Computational lab notebook: a minibinder against a stress responsive A/B barrel domain

The target was a Stress responsive A/B Barrel Domain from Burkholderiales, a small fold of helices and strands that may be one domain of a longer protein.

Target sequence: MIRHIVMWRLQEQTGAGGKPAKIAEICAALRTCAGLPGVVGFEVATATDGLASNFDIVLDSRFADEAALDAYQNHPTHQAILPMIRAAVAERACVDYAY

The site combined two kinds of surface. One part was a greasy pocket lined by target residues Trp8, Leu30, His78, Ile81, Leu82 and Ile85. Around it lay a polar, charged rim that included target Gln11, Gln73, Asn74, Arg86, Glu91 and Arg92, with Pro83, Ala87 and Ala90 offering smaller nonpolar patches.

The binder was a helical minibinder of 94 residues, and the starting design served as the first current lead.

Starting binder sequence: SAAEAAERRLSPEARRLLEELVDLLIEALERRDSPEIAEVIPRAAARIGQALQAGVTLDVIRARLRERAPGYSEEDIARVIDMLFDELWGKNDV

The predicted pose of the binder on its target:
Amino acid sequence: MIRHIVMWRLQEQTGAGGKPAKIAEICAALRTCAGLPGVVGFEVATATDGLASNFDIVLDSRFADEAALDAYQNHPTHQAILPMIRAAVAERACVDYAY
Amino acid sequence: SAAEAAERRLSPEARRLLEELVDLLIEALERRDSPEIAEVIPRAAARIGQALQAGVTLDVIRARLRERAPGYSEEDIARVIDMLFDELWGKNDV
Repeated sequence: MIRHIVMWRLQEQTGAGGKPAKIAEICAALRTCAGLPGVVGFEVATATDGLASNFDIVLDSRFADEAALDAYQNHPTHQAILPMIRAAVAERACVDYAY
Repeated sequence: SAAEAAERRLSPEARRLLEELVDLLIEALERRDSPEIAEVIPRAAARIGQALQAGVTLDVIRARLRERAPGYSEEDIARVIDMLFDELWGKNDV
């Protein structure tokens, strides 16, 4: 199986409602991908106030194999959310591993 | 504009990163229809990563690029910027 973990730190002062509103918008966009073919597990979470987090948002997702992950990443729904994420993000970290 | 206001608030270091990045974006745009663009992309991708981390937004980058290089289409600008993100984060950044 493949585990796909991505974290994002957002830019400051993003639009009306500030950073919390942008975080909610990004999380909603990520969740549009939760039901895509080949997704075995899909969790979206945000940093908890009062804990020492360097990032704002985490995606923790799981796939049966590399082919399933590749199909997910090439899916039109996944591709459609990239522009809005790229516009909001200051830093991205990613780890993919077999388990 | 919001992008122009944000640009004016940049620190001297973030401003320097922005100008260096736009220099490389102009180089990439000059080579956009040539295989030589591959020589610029890794350097430009590293710089956009640094600029983003310093608080320079994509809107600010695009606004400054349009000011310094007004002769390029939005489609060509978008394509080159996408090549930088593909290099920096991969084609599948989610």

In its modelled complex, binder Leu52, Gln53, Val56, Thr57 and Leu58 lay along target Gln11, Ala87, Ala90 and Glu91. On binder helix 5, Asp82 and Asp86 formed salt bridges with target Arg86, while Phe85 and Trp89 packed on the same arginine. The C-terminal tail finished the contact: binder Asn92 packed on target Gln73, Asp93 paired with target Arg86, and Val94 sat in the greasy pocket. All of this comes from computation, structures and binding outcomes alike, and no experiment has yet tested any of it.

Mutant 1. The mutations were Ala6→Glu+Phe85→Tyr. Binder Ala6, on helix 1, had no steady contact with the target, whereas Phe85, on helix 5, packed on target Arg86. Predicted binding was essentially unchanged, and the starting design remained the current lead. Glu6 still touched nothing steadily. Tyr85 kept the packing on Arg86 and added a side-chain hydrogen bond to that residue's backbone. The likely reading is that the ring's stacking surface mattered more than the extra hydroxyl, although the paired mutation prevents a firm conclusion.

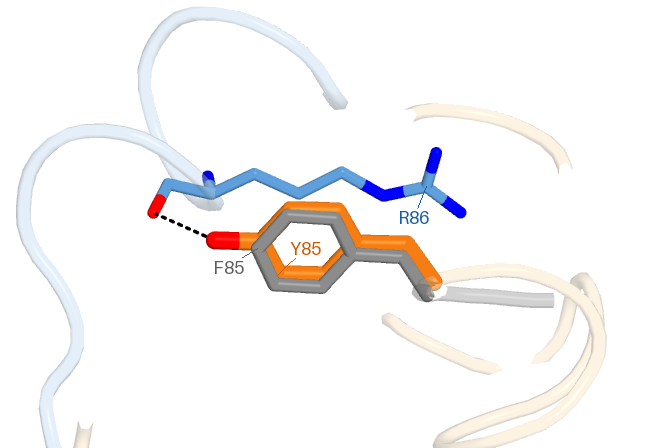
Phe85→Tyr in mutant 1, with target Arg86; the old side chain is gray, the new one orange and the target blue. In every panel, a dashed line is a polar contact in that particular model; the text follows the consensus of the predictions, so the two can differ.

Mutant 2. Thr57→Ser+Phe85→Tyr+Asp93→Ser were made together. Binder Thr57, in a loop, packed on target Gln11; Phe85 packed on target Arg86; Asp93, in the tail, formed a salt bridge with Arg86, packed on Leu82 and made a backbone hydrogen bond to Arg92. The mutant was a far poorer predicted binder, so the lead stayed as it was. Ser57 made only slight contact with Gln11, and Ser93 replaced the salt bridge with a hydrogen bond to Arg86. Backbone hydrogen bonds from Leu52 and Val56 to Gln11 also disappeared. Loss of the negative charge facing Arg86 may have contributed, but the three effects cannot be separated.

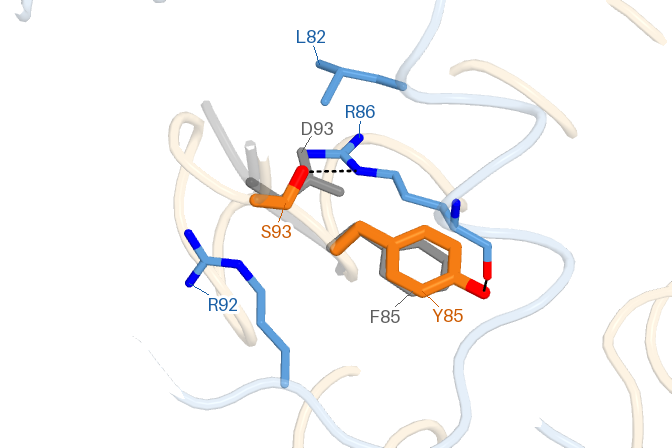
Asp93→Ser and Phe85→Tyr in mutant 2, with target Leu82, Arg86 and Arg92.

Mutant 3. Asp86→Glu+Asn92→Phe changed two positions near the C-terminus. Binder Asp86, on helix 5, held a salt bridge with target Arg86, and Asn92, in the tail loop, packed on target Gln73. The modelled interaction got much weaker, and the starting design was kept. The prediction did not settle on a reliable arrangement, so there are no new contacts to interpret. A bulky, nonpolar ring may have suited the polar surroundings of Asn92 badly, but the longer acid at 86 could equally have been at fault.

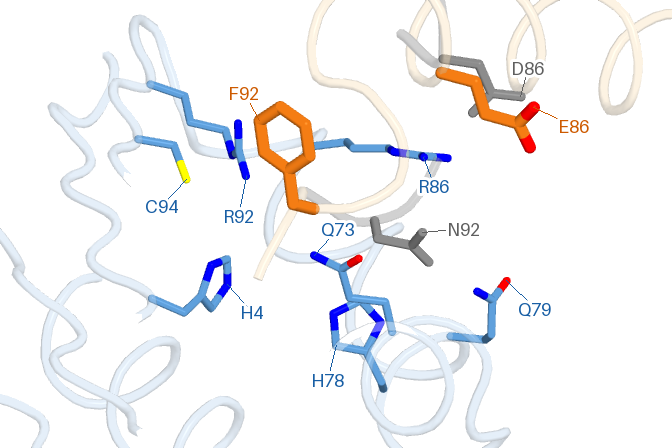
Asn92→Phe and Asp86→Glu in mutant 3, with target residues including Gln73, His78, Gln79, Arg86 and Arg92.

Mutant 4. Gln53→Arg+Asp82→Met altered helix 3 and helix 5. Binder Gln53 packed on target Glu91, and Asp82 formed a salt bridge with target Arg86. This mutant was a better predicted binder and became the current lead, carrying both mutations forward. Arg53 still packed on Glu91, now with a charge opposite to it, while Met82 packed on target Pro83 and Arg86. Opposite charge at one position and added nonpolar surface at the other offer a plausible explanation, though the pair was never split.

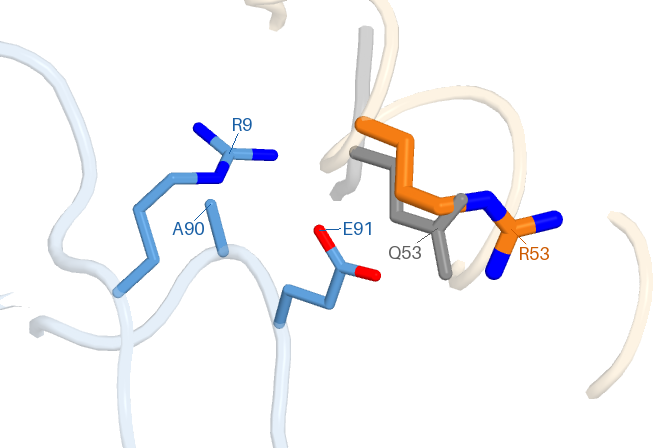
Gln53→Arg in mutant 4, with target Arg9, Ala90 and Glu91.

Mutant 5. Arg53→Gln+Lys91→Gln+Val94→Leu were tried on the new lead. Binder Arg53 packed on target Glu91; Lys91, in the tail loop, made only glancing contact with Leu82 and Arg86; Val94 packed on Trp8, His78, Leu82 and Ile85, with backbone hydrogen bonds to His4 and His78. The mutant was expected to be a weaker binder, and the lead did not change. Gln53 still reached Glu91, and Leu94 touched more of the pocket, but the backbone bond to His4 was gone. The larger side chain may have shifted the chain end, and lost charge at 53 may also have counted.

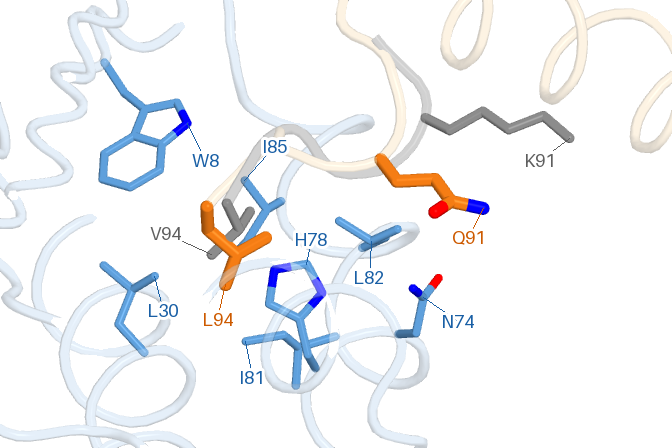
Val94→Leu and Lys91→Gln in mutant 5, with target residues including Trp8, His78, Leu82 and Ile85.

Mutant 6. Arg53→Tyr+Val94→Lys replaced the residue packed on target Glu91 and the one filling the pocket by target Trp8, His78, Leu82 and Ile85. Predicted binding was severely reduced, and mutant 4 remained the lead. No dependable placement of the binder emerged, leaving the new contacts unknown. A charged lysine would be expected to fit poorly among those nonpolar side chains, and tyrosine at 53 also gave up a positive charge near Glu91.

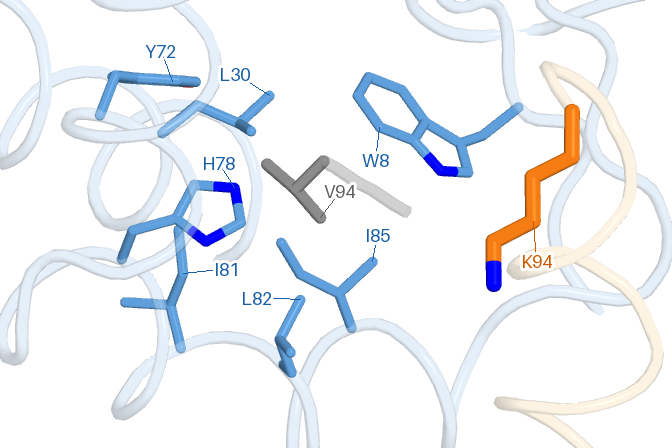
Val94→Lys in mutant 6, laid onto the earlier design's pose, with target residues including Trp8, Leu30, His78 and Leu82.

Mutant 7. Leu52→Ile+Met82→Arg+Lys91→Ile were combined. Binder Leu52, on helix 3, packed on target Gln11 and Ala90; Met82 packed on Pro83 and Arg86; Lys91 only brushed Leu82 and Arg86. The mutant was a much poorer predicted binder and was not carried forward. Its pose was too uncertain to read contacts from. Arg82 would have brought positive charge towards target Arg86, a likely source of repulsion, but the other two mutations may have shared in the loss.

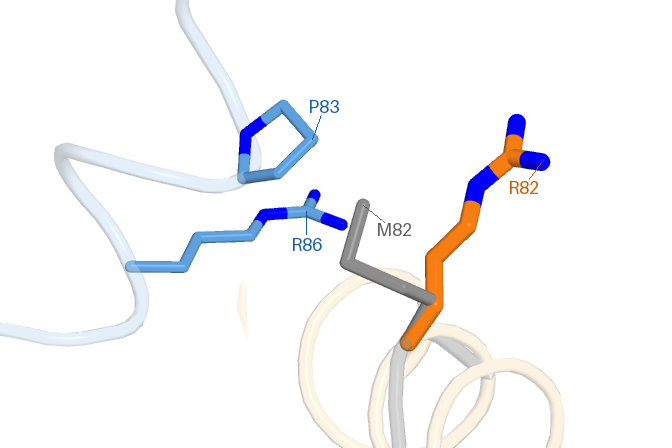
Met82→Arg in mutant 7, laid onto the earlier design's pose, with target Pro83 and Arg86.

Mutant 8. Leu52→Phe+Met82→Tyr put aromatic rings at two contact positions. Binder Leu52 packed on target Gln11 and Ala90, and Met82 on target Pro83 and Arg86. Predicted binding was about level with the lead, which stayed in place. Both new residues packed on the same target residues as before. Asp93 gained packing on Arg86, while Trp89 lost its contact with Glu91. It appears that either kind of nonpolar side chain could cover these surfaces.

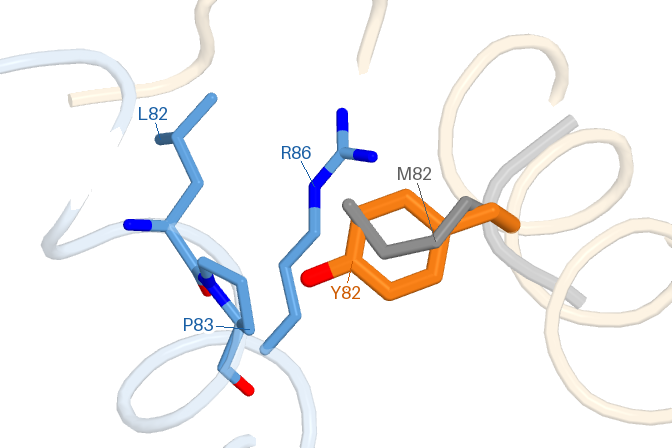
Met82→Tyr in mutant 8, with target Leu82, Pro83 and Arg86.

Mutant 9. Leu52→Phe+Phe85→Tyr paired the helix 3 residue on target Gln11 and Ala90 with the helix 5 residue on target Arg86. The modelled interaction was no stronger or weaker to any clear degree, and the lead was retained. Phe52 kept both of its partners. Tyr85 again packed on Arg86 and bonded to its backbone, and Asn92 gained a hydrogen bond to target Asn74. Similar ring size at 85 and a nonpolar side chain at 52 probably preserved the essentials.

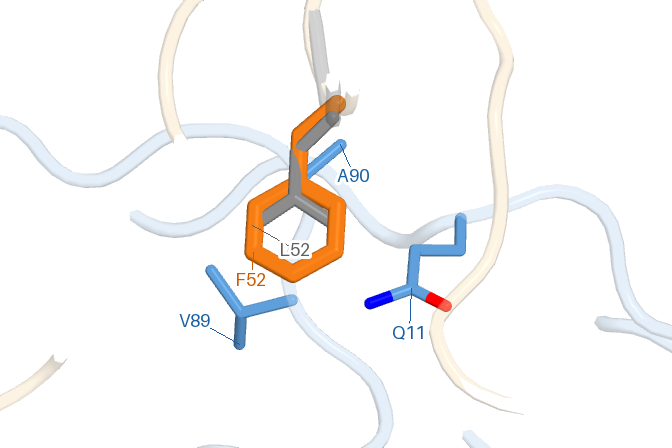
Leu52→Phe in mutant 9, with target Gln11, Val89 and Ala90.

Mutant 10. Asn92→Leu+Asp93→Ser changed neighbouring tail residues. Binder Asn92 made a backbone hydrogen bond to target Gln73, packed on it and had a further hydrogen bond to Gln79. Asp93 had its salt bridge with Arg86, together with packing and a backbone hydrogen bond at Arg92. The pair was predicted to weaken binding greatly, so the lead stood. Leu92 and Ser93 made only marginal contacts, and Val94 lost its packing on Ile85. The probable cause is the joint loss of polar groups and negative charge, with neither mutation isolated.

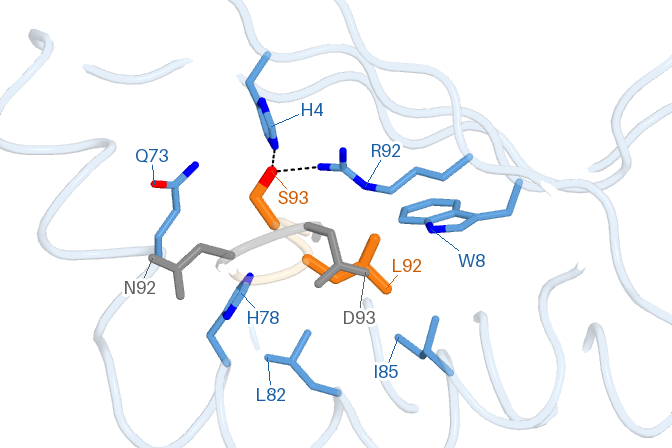
Asp93→Ser and Asn92→Leu in mutant 10, with target residues including Trp8, Gln73, His78 and Arg92.

Mutant 11. Leu58→His+Phe85→Gln+Asn92→Thr affected three contact points. Binder Leu58, on helix 4, packed on target Ala87 and made a backbone hydrogen bond to Gln11; Phe85 packed on Arg86; Asn92 held Gln73 and Gln79. The mutant was a far weaker predicted binder, and the lead remained mutant 4. With no trustworthy pose, its contacts could not be assigned. Removing nonpolar surface at 58 and the aromatic ring at 85 may have hurt, as may the loss of asparagine's amide at 92.

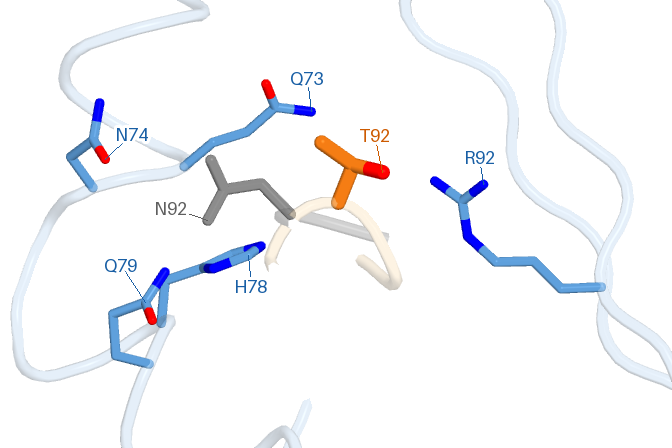
Asn92→Thr in mutant 11, with target Gln73, Asn74, His78, Gln79 and Arg92.

Mutant 12. Thr57→Tyr+Asn92→Tyr introduced two large rings. Binder Thr57 packed on target Gln11, and Asn92 was bonded to target Gln73 and Gln79. Predicted binding was sharply reduced, leaving the lead untouched. Tyr57 still packed on Gln11, but Leu52 and Leu58 lost their contacts with that residue. Tyr92 kept none of the old partners and made only a backbone hydrogen bond to Arg92. Excess bulk is the likely problem, although the two positions were changed together.

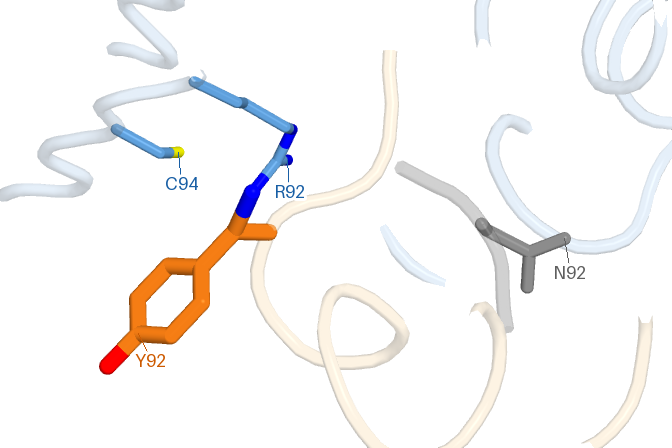
Asn92→Tyr in mutant 12, with the old binder laid onto the new pose and target Arg92 and Cys94 drawn.

Mutant 13. Arg53→Gln+Asp86→Tyr removed two charges. Binder Arg53 packed on target Glu91, and Asp86 formed a salt bridge with target Arg86. The modelled interaction got far weaker, and the mutant was set aside. No consistent docked arrangement was obtained. Tyrosine cannot supply the negative charge that Asp86 offered Arg86, which may explain much of the drop, but Gln53 was present as well.

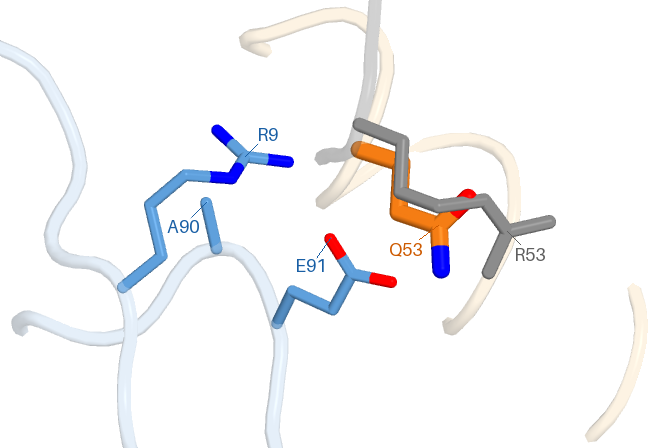
Arg53→Gln in mutant 13, with target Arg9, Ala90 and Glu91.

Mutant 14. Arg53→Glu+Met82→Ser changed the residue packed on target Glu91 and the one packed on target Pro83 and Arg86. The result was a poorer predicted binder, and the lead was unchanged. Glu53 gained a backbone hydrogen bond to target Arg9, yet placed its negative charge close to Glu91. Ser82 was left with a faint contact with Arg86. Repulsion at 53 and lost nonpolar surface at 82 are both reasonable explanations.

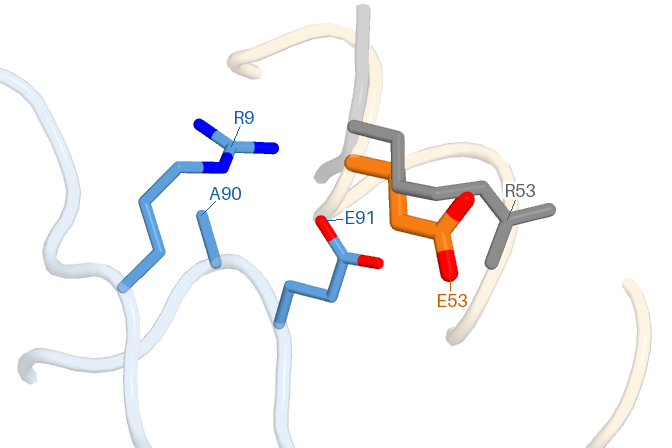
Arg53→Glu in mutant 14, with target Arg9, Ala90 and Glu91.

Mutant 15. Glu19→Arg+Ala63→Ser+Phe85→Tyr joined two mutations away from the interface to one within it. Binder Glu19, on helix 2, and Ala63, on helix 4, had no steady target contact; Phe85 packed on target Arg86. The mutant was predicted to strengthen binding and became the current lead, with all three mutations carried forward. Tyr85 added a side-chain hydrogen bond to the backbone of Arg86, and Asn92 now bonded to Asn74. The contacts do not fully explain the gain, since the same tyrosine had made little difference in mutants 1 and 9.

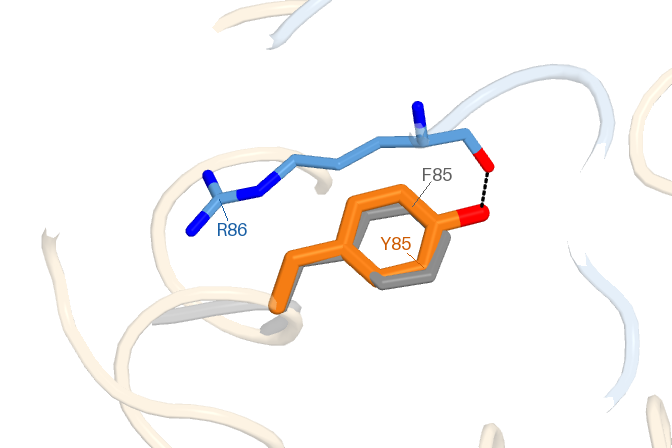
Phe85→Tyr in mutant 15, with target Arg86.

Mutant 16. Arg32→Gly+Pro42→Glu fell outside the interface. Neither binder Arg32, in a loop, nor Pro42, on helix 3, had a steady target contact. Even so, the mutant was a far poorer predicted binder, and mutant 15 remained the lead. The predicted complex lost its definition. Contacts cannot account for this; glycine's flexibility and the loss of a rigid proline may have disturbed the binder's own fold.

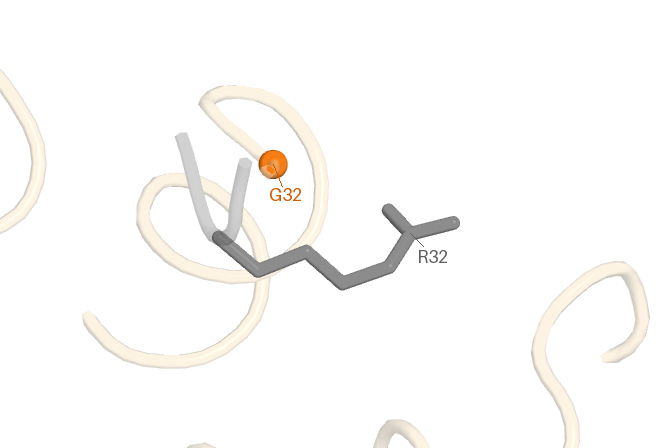
Arg32→Gly in mutant 16, with no target residue close enough to be drawn.

Mutant 17. Leu58→Phe+Asn92→Ala tested a larger nonpolar residue and a smaller one. Binder Leu58 packed on target Ala87 and made a backbone hydrogen bond to Gln11; Asn92 packed on Gln73 and was hydrogen-bonded to Gln73 and Asn74. The mutant was expected to bind less strongly, and the lead held. Phe58 kept both of its contacts, whereas Ala92 kept only the packing on Gln73. The lost polar side chain at 92 is the more likely cause, though not a proven one.

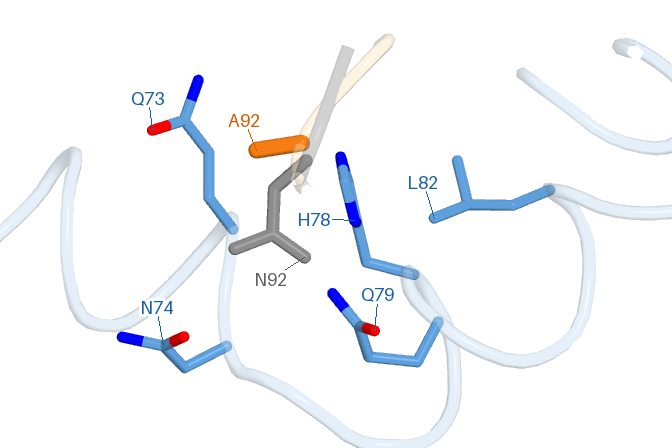
Asn92→Ala in mutant 17, with target Gln73, Asn74, His78, Gln79 and Leu82.

Mutant 18. Thr57→Ser+Leu58→Ser+Asp93→Ser placed three serines at the interface. Binder Thr57 packed on target Gln11; Leu58 packed on Ala87 and bonded through its backbone to Gln11; Asp93 had its salt bridge with Arg86 and contacts with Arg92. Predicted binding was more or less unchanged, so the lead was not replaced. Ser58 formed side-chain hydrogen bonds to Gln11 and to the backbone of Ala87, but Ser93 lost the salt bridge and Val94 lost both backbone bonds. The new polar contacts may have offset those losses.

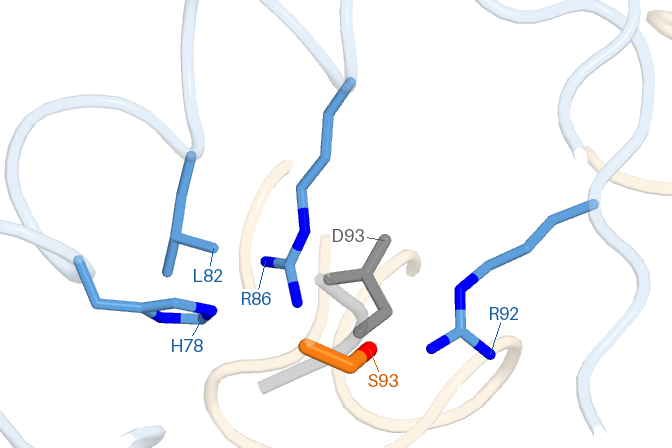
Asp93→Ser in mutant 18, with target His78, Leu82, Arg86 and Arg92.

Mutant 19. Leu52→Phe+Thr57→His enlarged two neighbours of target Gln11. Binder Leu52 packed on target Ala90, and Thr57 packed on Gln11. The mutant was predicted to bind far more weakly, and mutant 15 was retained. Phe52 packed on both Gln11 and Ala90, while His57 gained hydrogen bonds to Gln11 and to the backbone of Glu12. Arg53, however, lost its packing on Glu91. Histidine's bulk may have disturbed the local fit, but the added contacts alone would not have suggested so large a loss.

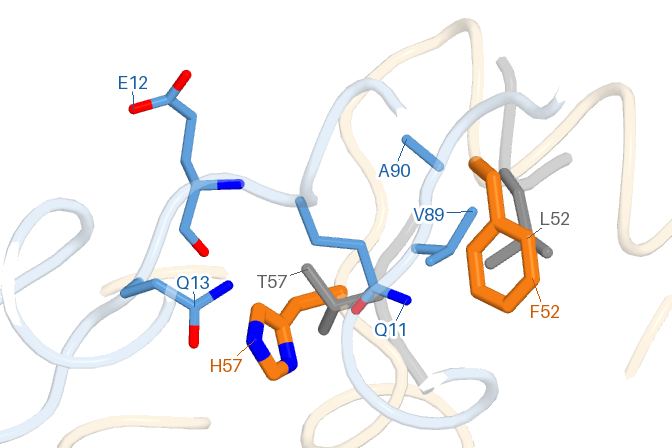
Leu52→Phe and Thr57→His in mutant 19, with target residues including Gln11, Glu12 and Ala90.

The best design overall was therefore mutant 15, a better predicted binder than the starting design. It carried Glu19→Arg, Gln53→Arg, Ala63→Ser, Asp82→Met and Phe85→Tyr.

Final binder sequence: SAAEAAERRLSPEARRLLRELVDLLIEALERRDSPEIAEVIPRAAARIGQALRAGVTLDVIRSRLRERAPGYSEEDIARVIMMLYDELWGKNDV

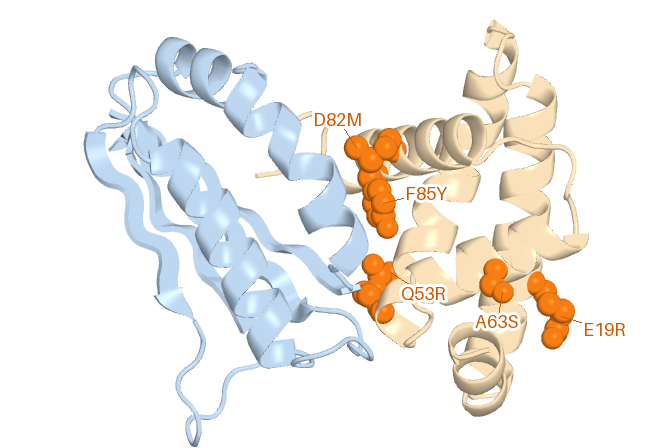
The whole final complex, with the target pale blue, the binder pale orange and the side chains that differ from the start shown as orange spheres.

What this target wants from a binder, as far as the predictions go, was a tail that fits closely and a helix that engages target Arg86 in several ways. At binder position 94, they favored a compact nonpolar residue, valine, in the pocket near Trp8, His78, Leu82 and Ile85; leucine and lysine both appeared in weaker mutants. Asparagine was favored at 92, beside target Gln73 and Asn74, because every mutant that replaced it fared worse, whether with a nonpolar, aromatic or smaller polar residue. Each of those mutants carried another mutation, so the size of its own share is uncertain.

Around target Arg86, the predictions favored an acid at 86, specifically aspartate, and an aromatic ring at 85, where phenylalanine and tyrosine performed similarly in some backgrounds. Position 82 appeared to want nonpolar surface against Pro83 and Arg86, supplied by methionine or tyrosine, while arginine and serine there accompanied losses. Aspartate at 93 offered a useful salt bridge, but it was not clearly essential: serine accompanied two large losses and one neutral result.

On helix 3, arginine at 53 suited target Glu91 better than glutamate or tyrosine seemed to, and returning to glutamine also coincided with weaker predictions. Leucine or phenylalanine could serve at 52. Threonine at 57 was the safer choice near Gln11, since tyrosine and histidine accompanied large losses and serine gave mixed results. Leucine at 58 was sound, though serine was tolerated in one combination. Finally, the predictions favored caution away from the interface too, where the paired changes at 32 and 42 were costly without touching the target.